User: The target is a bacterial DUF1778 domain-containing protein, or possibly one domain of it: MDNKTKIIAAYGVKEGKGKALVFEADLANKEDADFATDLEAVSATKPQNLQEFITRLVEVQKMPKQ

The starting binder is a nanobody: QVQLVESGGGLVQAGGSLRLSCAASGSDISGYDMGWYRQAPGKQRDFLAVIIPGNKTLYADSVKGRFTISRDNAKNTAYLQMNSLKVEDTAVYYCAADDDYDPDVYYWGQGTQVTVSS

Where do they meet?

Expert: The site combines a target strand, Ala20 to Glu24, with helices bearing hydrophobic residues such as Phe35, Leu39, Leu50, Ile54 and Val58. From the binder's CDR2 loop, Leu58 rests on target Phe35 and Leu39, Lys56 forms salt bridges with target Glu31 and Asp32, and Tyr59 pairs backbones with target Val22. Binder framework residues Tyr37 and Phe47 cover target Leu50.

Numbering is sequential along each chain, not an antibody scheme. All structures and binding outcomes here are computed predictions, not measurements.

User: What do the binder swaps Val50Thr and Tyr59Thr do?

Expert: Predicted affinity is essentially unchanged, so the starting design remains the current lead. Either side chain at 50 only grazes target Ile54. Thr59 keeps the hydrogen bond to target Val22, which joins backbones and needs no aromatic ring.

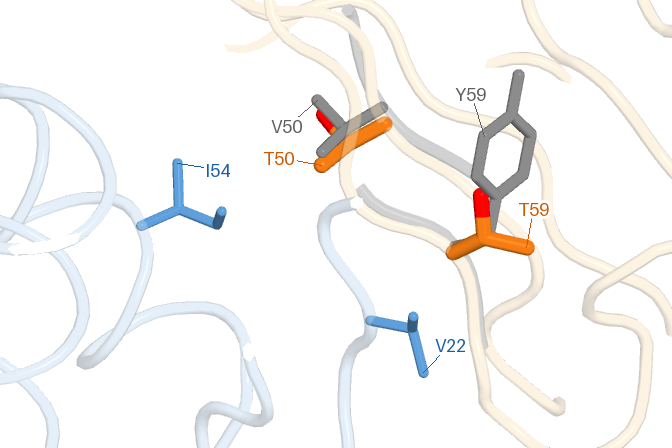
Tyr59Thr and Val50Thr beside target Val22 and Ile54, with old side chains gray, new ones orange and target residues blue. Each close-up shows one of several predicted models, with close polar atoms joined by dashes; the discussion ignores those that don't recur across predictions.

User: What about Lys56Tyr, Leu58Phe, Asp100Tyr and Tyr101Trp?

Expert: The predicted effect is negative. The variant has no reliable modeled pose, so its contacts cannot be read. Removing the salt-bridging Lys56 or enlarging Leu58 could be responsible, but neither is isolated from the CDR3 swaps.

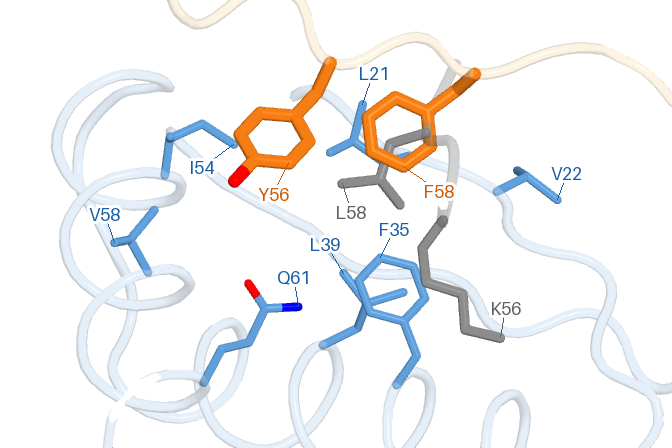
Leu58Phe and Lys56Tyr near target Leu21, Phe35 and Leu39.

User: And Asp33Leu with Asp98Ile?

Expert: Predicted affinity increases greatly, making this variant the current lead. The aspartates, in CDR1 and CDR3, hardly reached the target helix. Now Leu33 sits against target Val58 and Ile98 against target Ile54, while binder Pro103 gains contact with target Thr55. Burying a charge costs it its water, so hydrocarbon probably suits this greasy patch better. The credit belongs to the pair.

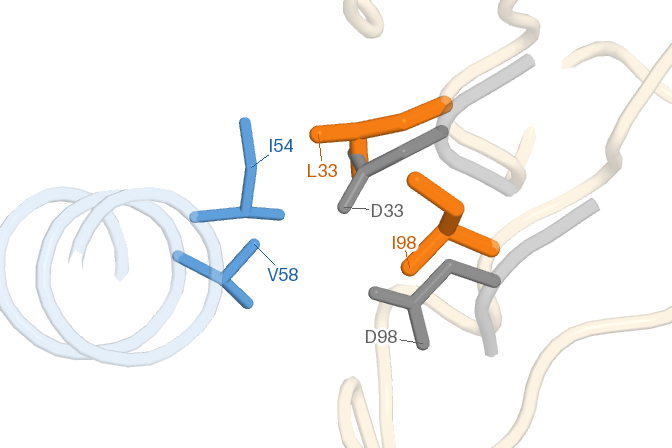
Asp33Leu and Asp98Ile facing target Ile54 and Val58.

User: With those carried forward, how do Leu58Met and Pro103Asn fare?

Expert: They are predicted to weaken binding sharply. Leu58 was nestled among target Leu21, Phe23, Phe35 and Leu39, and Pro103 lay against target Thr55 and Val58. The variant yields no dependable pose. Both swaps add flexibility where packing was established, and either could be costly.

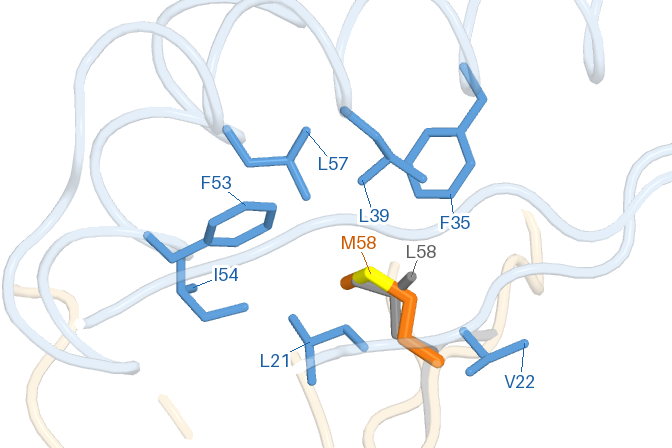
Leu58Met among target Leu21, Phe35 and Leu39.

User: What does Asp104Gly do alone?

Expert: The predicted effect is neutral, and the current lead stays. Asp104 in CDR3 hydrogen-bonded to target Thr55, whereas glycine only brushes target Gln51 and Thr55. That bond seems to add little, perhaps because water is an equally good partner.

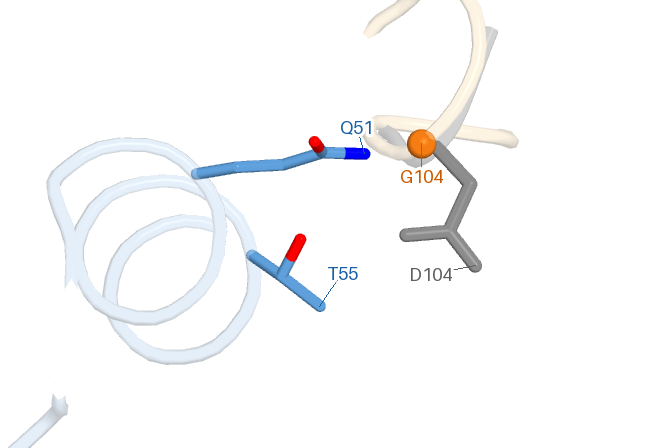
Asp104Gly next to target Gln51 and Thr55.

User: Suppose the swaps are Leu33Ser and Asp100Gly.

Expert: That is expected to hurt. Small, polar Ser33 gives up leucine's contact with target Val58, while Gly100 retains the backbone hydrogen bond to target Lys62. Lost packing is a plausible cause, though glycine may also loosen CDR3.

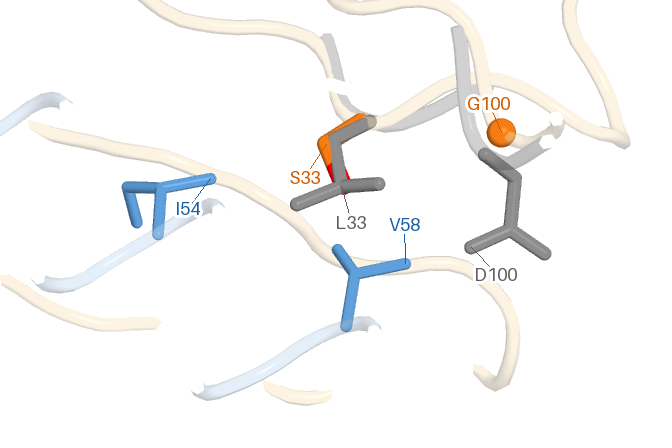
Asp100Gly and Leu33Ser with target Ile54 and Val58.

User: How about Ile52Tyr?

Expert: Predicted affinity decreases steeply. Ile52 in CDR2 leaned on target Phe35, and tyrosine keeps that contact while reaching target Leu57 and Gln61. The added contacts do not explain the drop. The ring may be too bulky to settle comfortably.

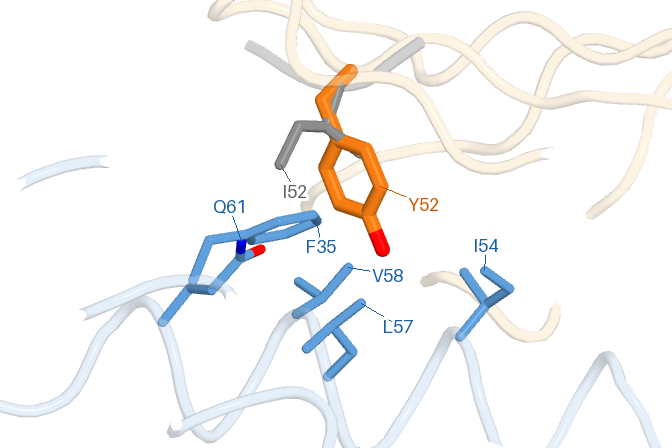
Ile52Tyr near target Phe35, Leu57 and Gln61.

User: What comes of Leu33Ile and Tyr59Glu?

Expert: The pair has a negative predicted effect. Ile33 only skims target Ile54 and Val58, where leucine packed against the latter, and Glu59 preserves the backbone bond to target Val22. Isoleucine branches nearer the backbone and may fit less well, but the new charge could also matter.

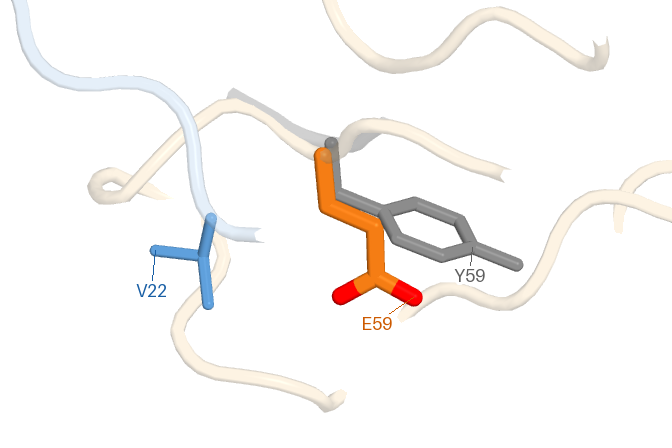
Tyr59Glu alongside target Val22.

User: And Ile52Leu?

Expert: It is predicted to strengthen binding, and this variant becomes the current lead. Both residues touch target Phe35, so the contacts alone give no explanation. Moving the branch point probably improves the fit without adding tyrosine's bulk.

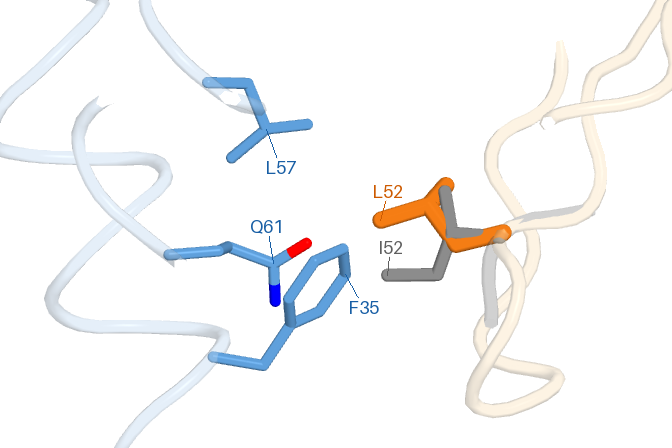
Ile52Leu with target Phe35, Leu57 and Gln61.

User: On that background, what about Pro53Val, Gly54Thr, Tyr101Asp and Asp104Ser?

Expert: Together they are expected to help, and all four enter the current lead. Tyr101 had a backbone hydrogen bond to target Lys62, whereas Asp101 forms a salt bridge with it. Position 53 still has no stable contact, Thr54 just reaches target Gln61, and Ser104 stays peripheral, near target Gln51. Charge pairing is a reasonable explanation, though no variant isolates it.

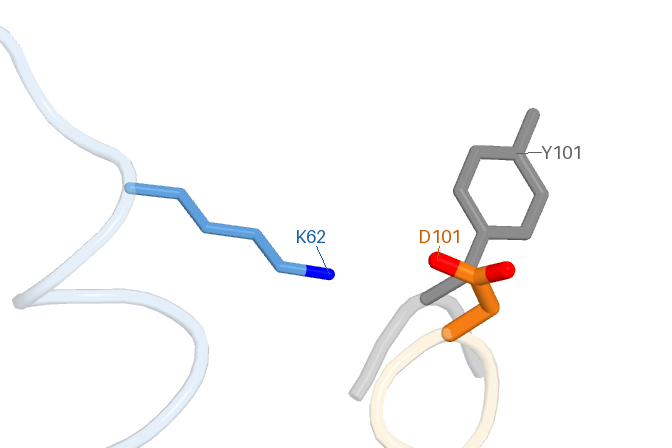
Tyr101Asp beside target Lys62.

User: How does a variant with Thr54Val, Tyr59Leu, Ser104Val and Tyr106Pro compare?

Expert: Predicted affinity decreases. Tyr106 lay against target Gln51, which proline scarcely reaches. Val54 remains marginal and Leu59 keeps the strand pairing. Binder Pro103 and Val104 gain backbone hydrogen bonds to target Gln51, but these may not make up for the lost ring.

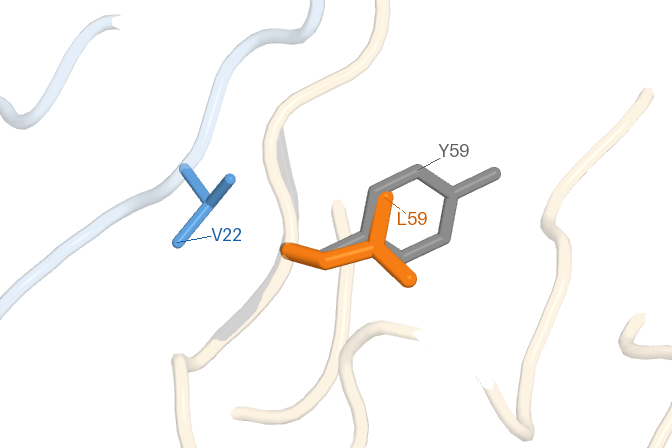
Tyr59Leu next to target Val22.

User: What about Leu52Met, Thr57Ala, Ile98Asp and Asp101Gly?

Expert: This set is predicted to weaken binding. Met52 touches target Phe35 and Leu57, as Leu52 does in the current lead, and position 57 stays peripheral. Gly101 trades the salt bridge with target Lys62 for a backbone bond to target Thr55, and binder Pro103 loses target Val58. Asp98 also puts a charge back near target Ile54, so several causes are possible.

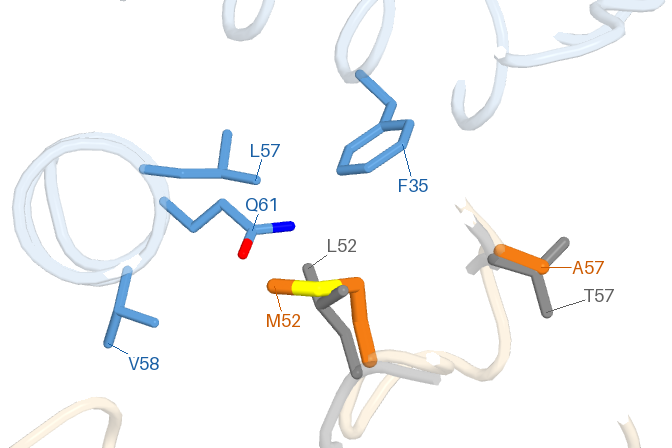
Leu52Met and Thr57Ala with target Phe35, Leu57 and Gln61.

User: And Leu58Phe with just Asp100Tyr?

Expert: The predicted effect is negative. Phe58 keeps target Leu39 but exchanges target Phe23 and Phe35 for Leu21, Phe53 and Leu57. Tyr100 packs against target Val58 and Lys62, yet the salt bridges from binder positions 100 and 101 to that lysine both vanish. Extra hydrophobic contact apparently cannot offset the altered fit and lost charge pairs.

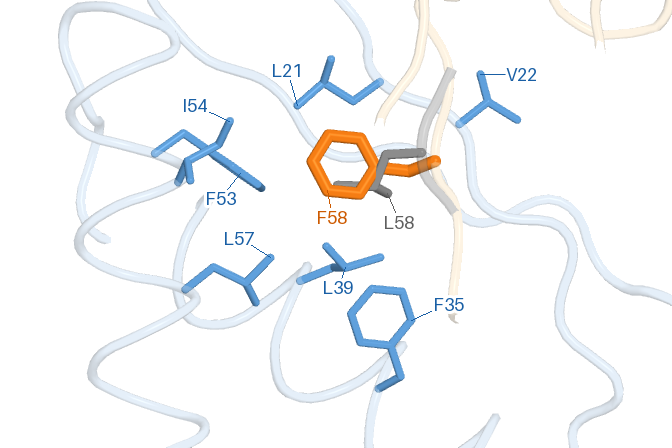
Leu58Phe among target Leu21, Phe35, Leu39, Phe53 and Leu57.

User: What happens with Asp101Ser and Tyr106Lys?

Expert: They are expected to hurt. Neither new residue holds a steady contact, so the Asp101 salt bridge to target Lys62 and the Tyr106 packing on target Gln51 are gone. Binder Leu33 also slips off target Val58, suggesting that these CDR3 contacts help seat the nanobody.

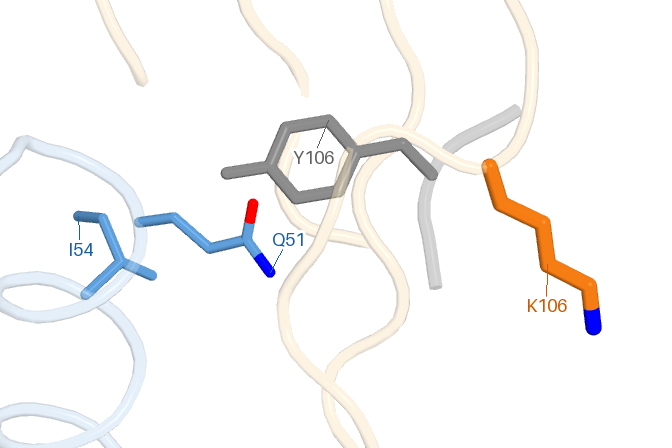
Tyr106Lys near target Gln51 and Ile54.

User: What does Leu58Ser do by itself?

Expert: Predicted affinity decreases drastically. Leucine sat among target Phe23, Phe35 and Leu39, and with serine no trustworthy pose emerges. A small hydroxyl side chain would leave that hydrophobic pocket unfilled. As a lone swap, it points to Leu58 as an anchor.

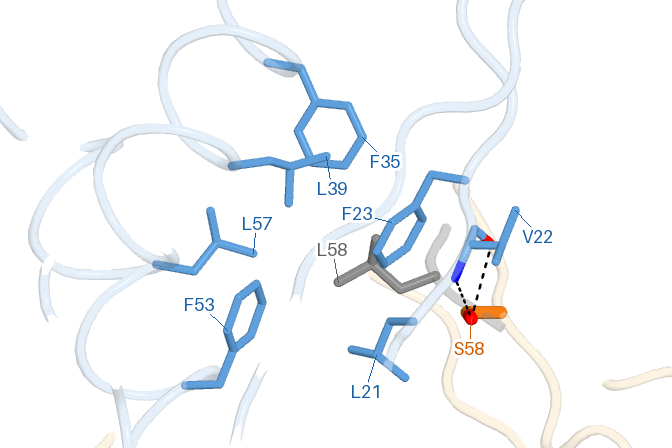
Leu58Ser among target Phe23, Phe35 and Leu39.

User: And Lys56Ser, Thr57Tyr, Leu58Met and Asp100Glu?

Expert: The predicted effect is strongly negative. Ser56 keeps target Phe35 but loses target Phe23, Glu31 and the salt bridge to Asp32. Met58 shifts from target Phe23 toward Leu21 and Phe53, and Tyr57 adds little. Glu100 retains only its backbone bond to target Lys62, and binder Lys64 leaves target Glu24. The losses probably compound.

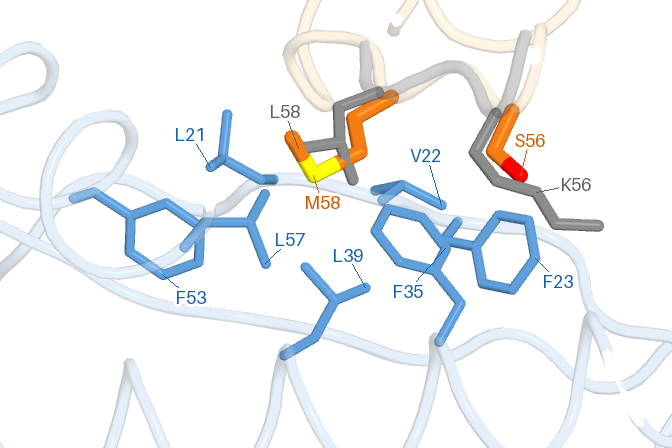
Leu58Met and Lys56Ser near target Leu21, Phe23, Phe35 and Leu39.

User: Which design comes out best overall?

Expert: The one carrying Asp33Leu, Ile52Leu, Pro53Val, Gly54Thr, Asp98Ile, Tyr101Asp and Asp104Ser. It has a confidently modeled interface and far higher predicted affinity than the start: QVQLVESGGGLVQAGGSLRLSCAASGSDISGYLMGWYRQAPGKQRDFLAVILVTNKTLYADSVKGRFTISRDNAKNTAYLQMNSLKVEDTAVYYCAAIDDDDPSVYYWGQGTQVTVSS

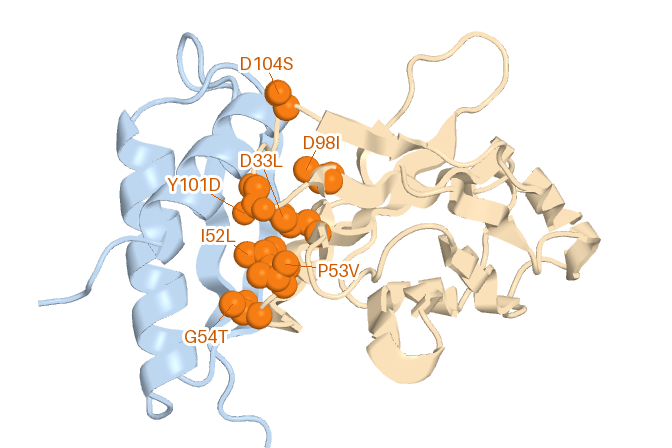
The whole final complex, with the target pale blue, the binder pale orange and side chains that differ from the start as orange spheres.

User: So what does this target want from a binder?

Expert: The predictions favor a hydrophobic center of well-fitted aliphatic side chains. Binder Leu58 fills the pocket at target Phe23, Phe35 and Leu39, and Leu52 adjoins target Phe35 and Leu57. Leu33 and Ile98, favored as a pair, face the target's Ile54 and Val58 patch. Binder Tyr37, Phe47, Pro103 and Tyr106 extend the packing.

Around that center, the predictions favor complementary charges: binder Lys56 against target Asp32, and binder Asp100 and Asp101 against target Lys62, though this evidence comes from combined swaps. Binder position 59 pairs with the target strand through its backbone and accepts threonine as well as tyrosine, while position 104 can do without a side chain.

They argue against serine at binder position 58, tyrosine at 52 and acids at 33 and 98. Every variant that replaces Leu58, even with another hydrophobic residue, has lower predicted affinity. Shape and charge matching appear to matter more here than added bulk or extra contacts.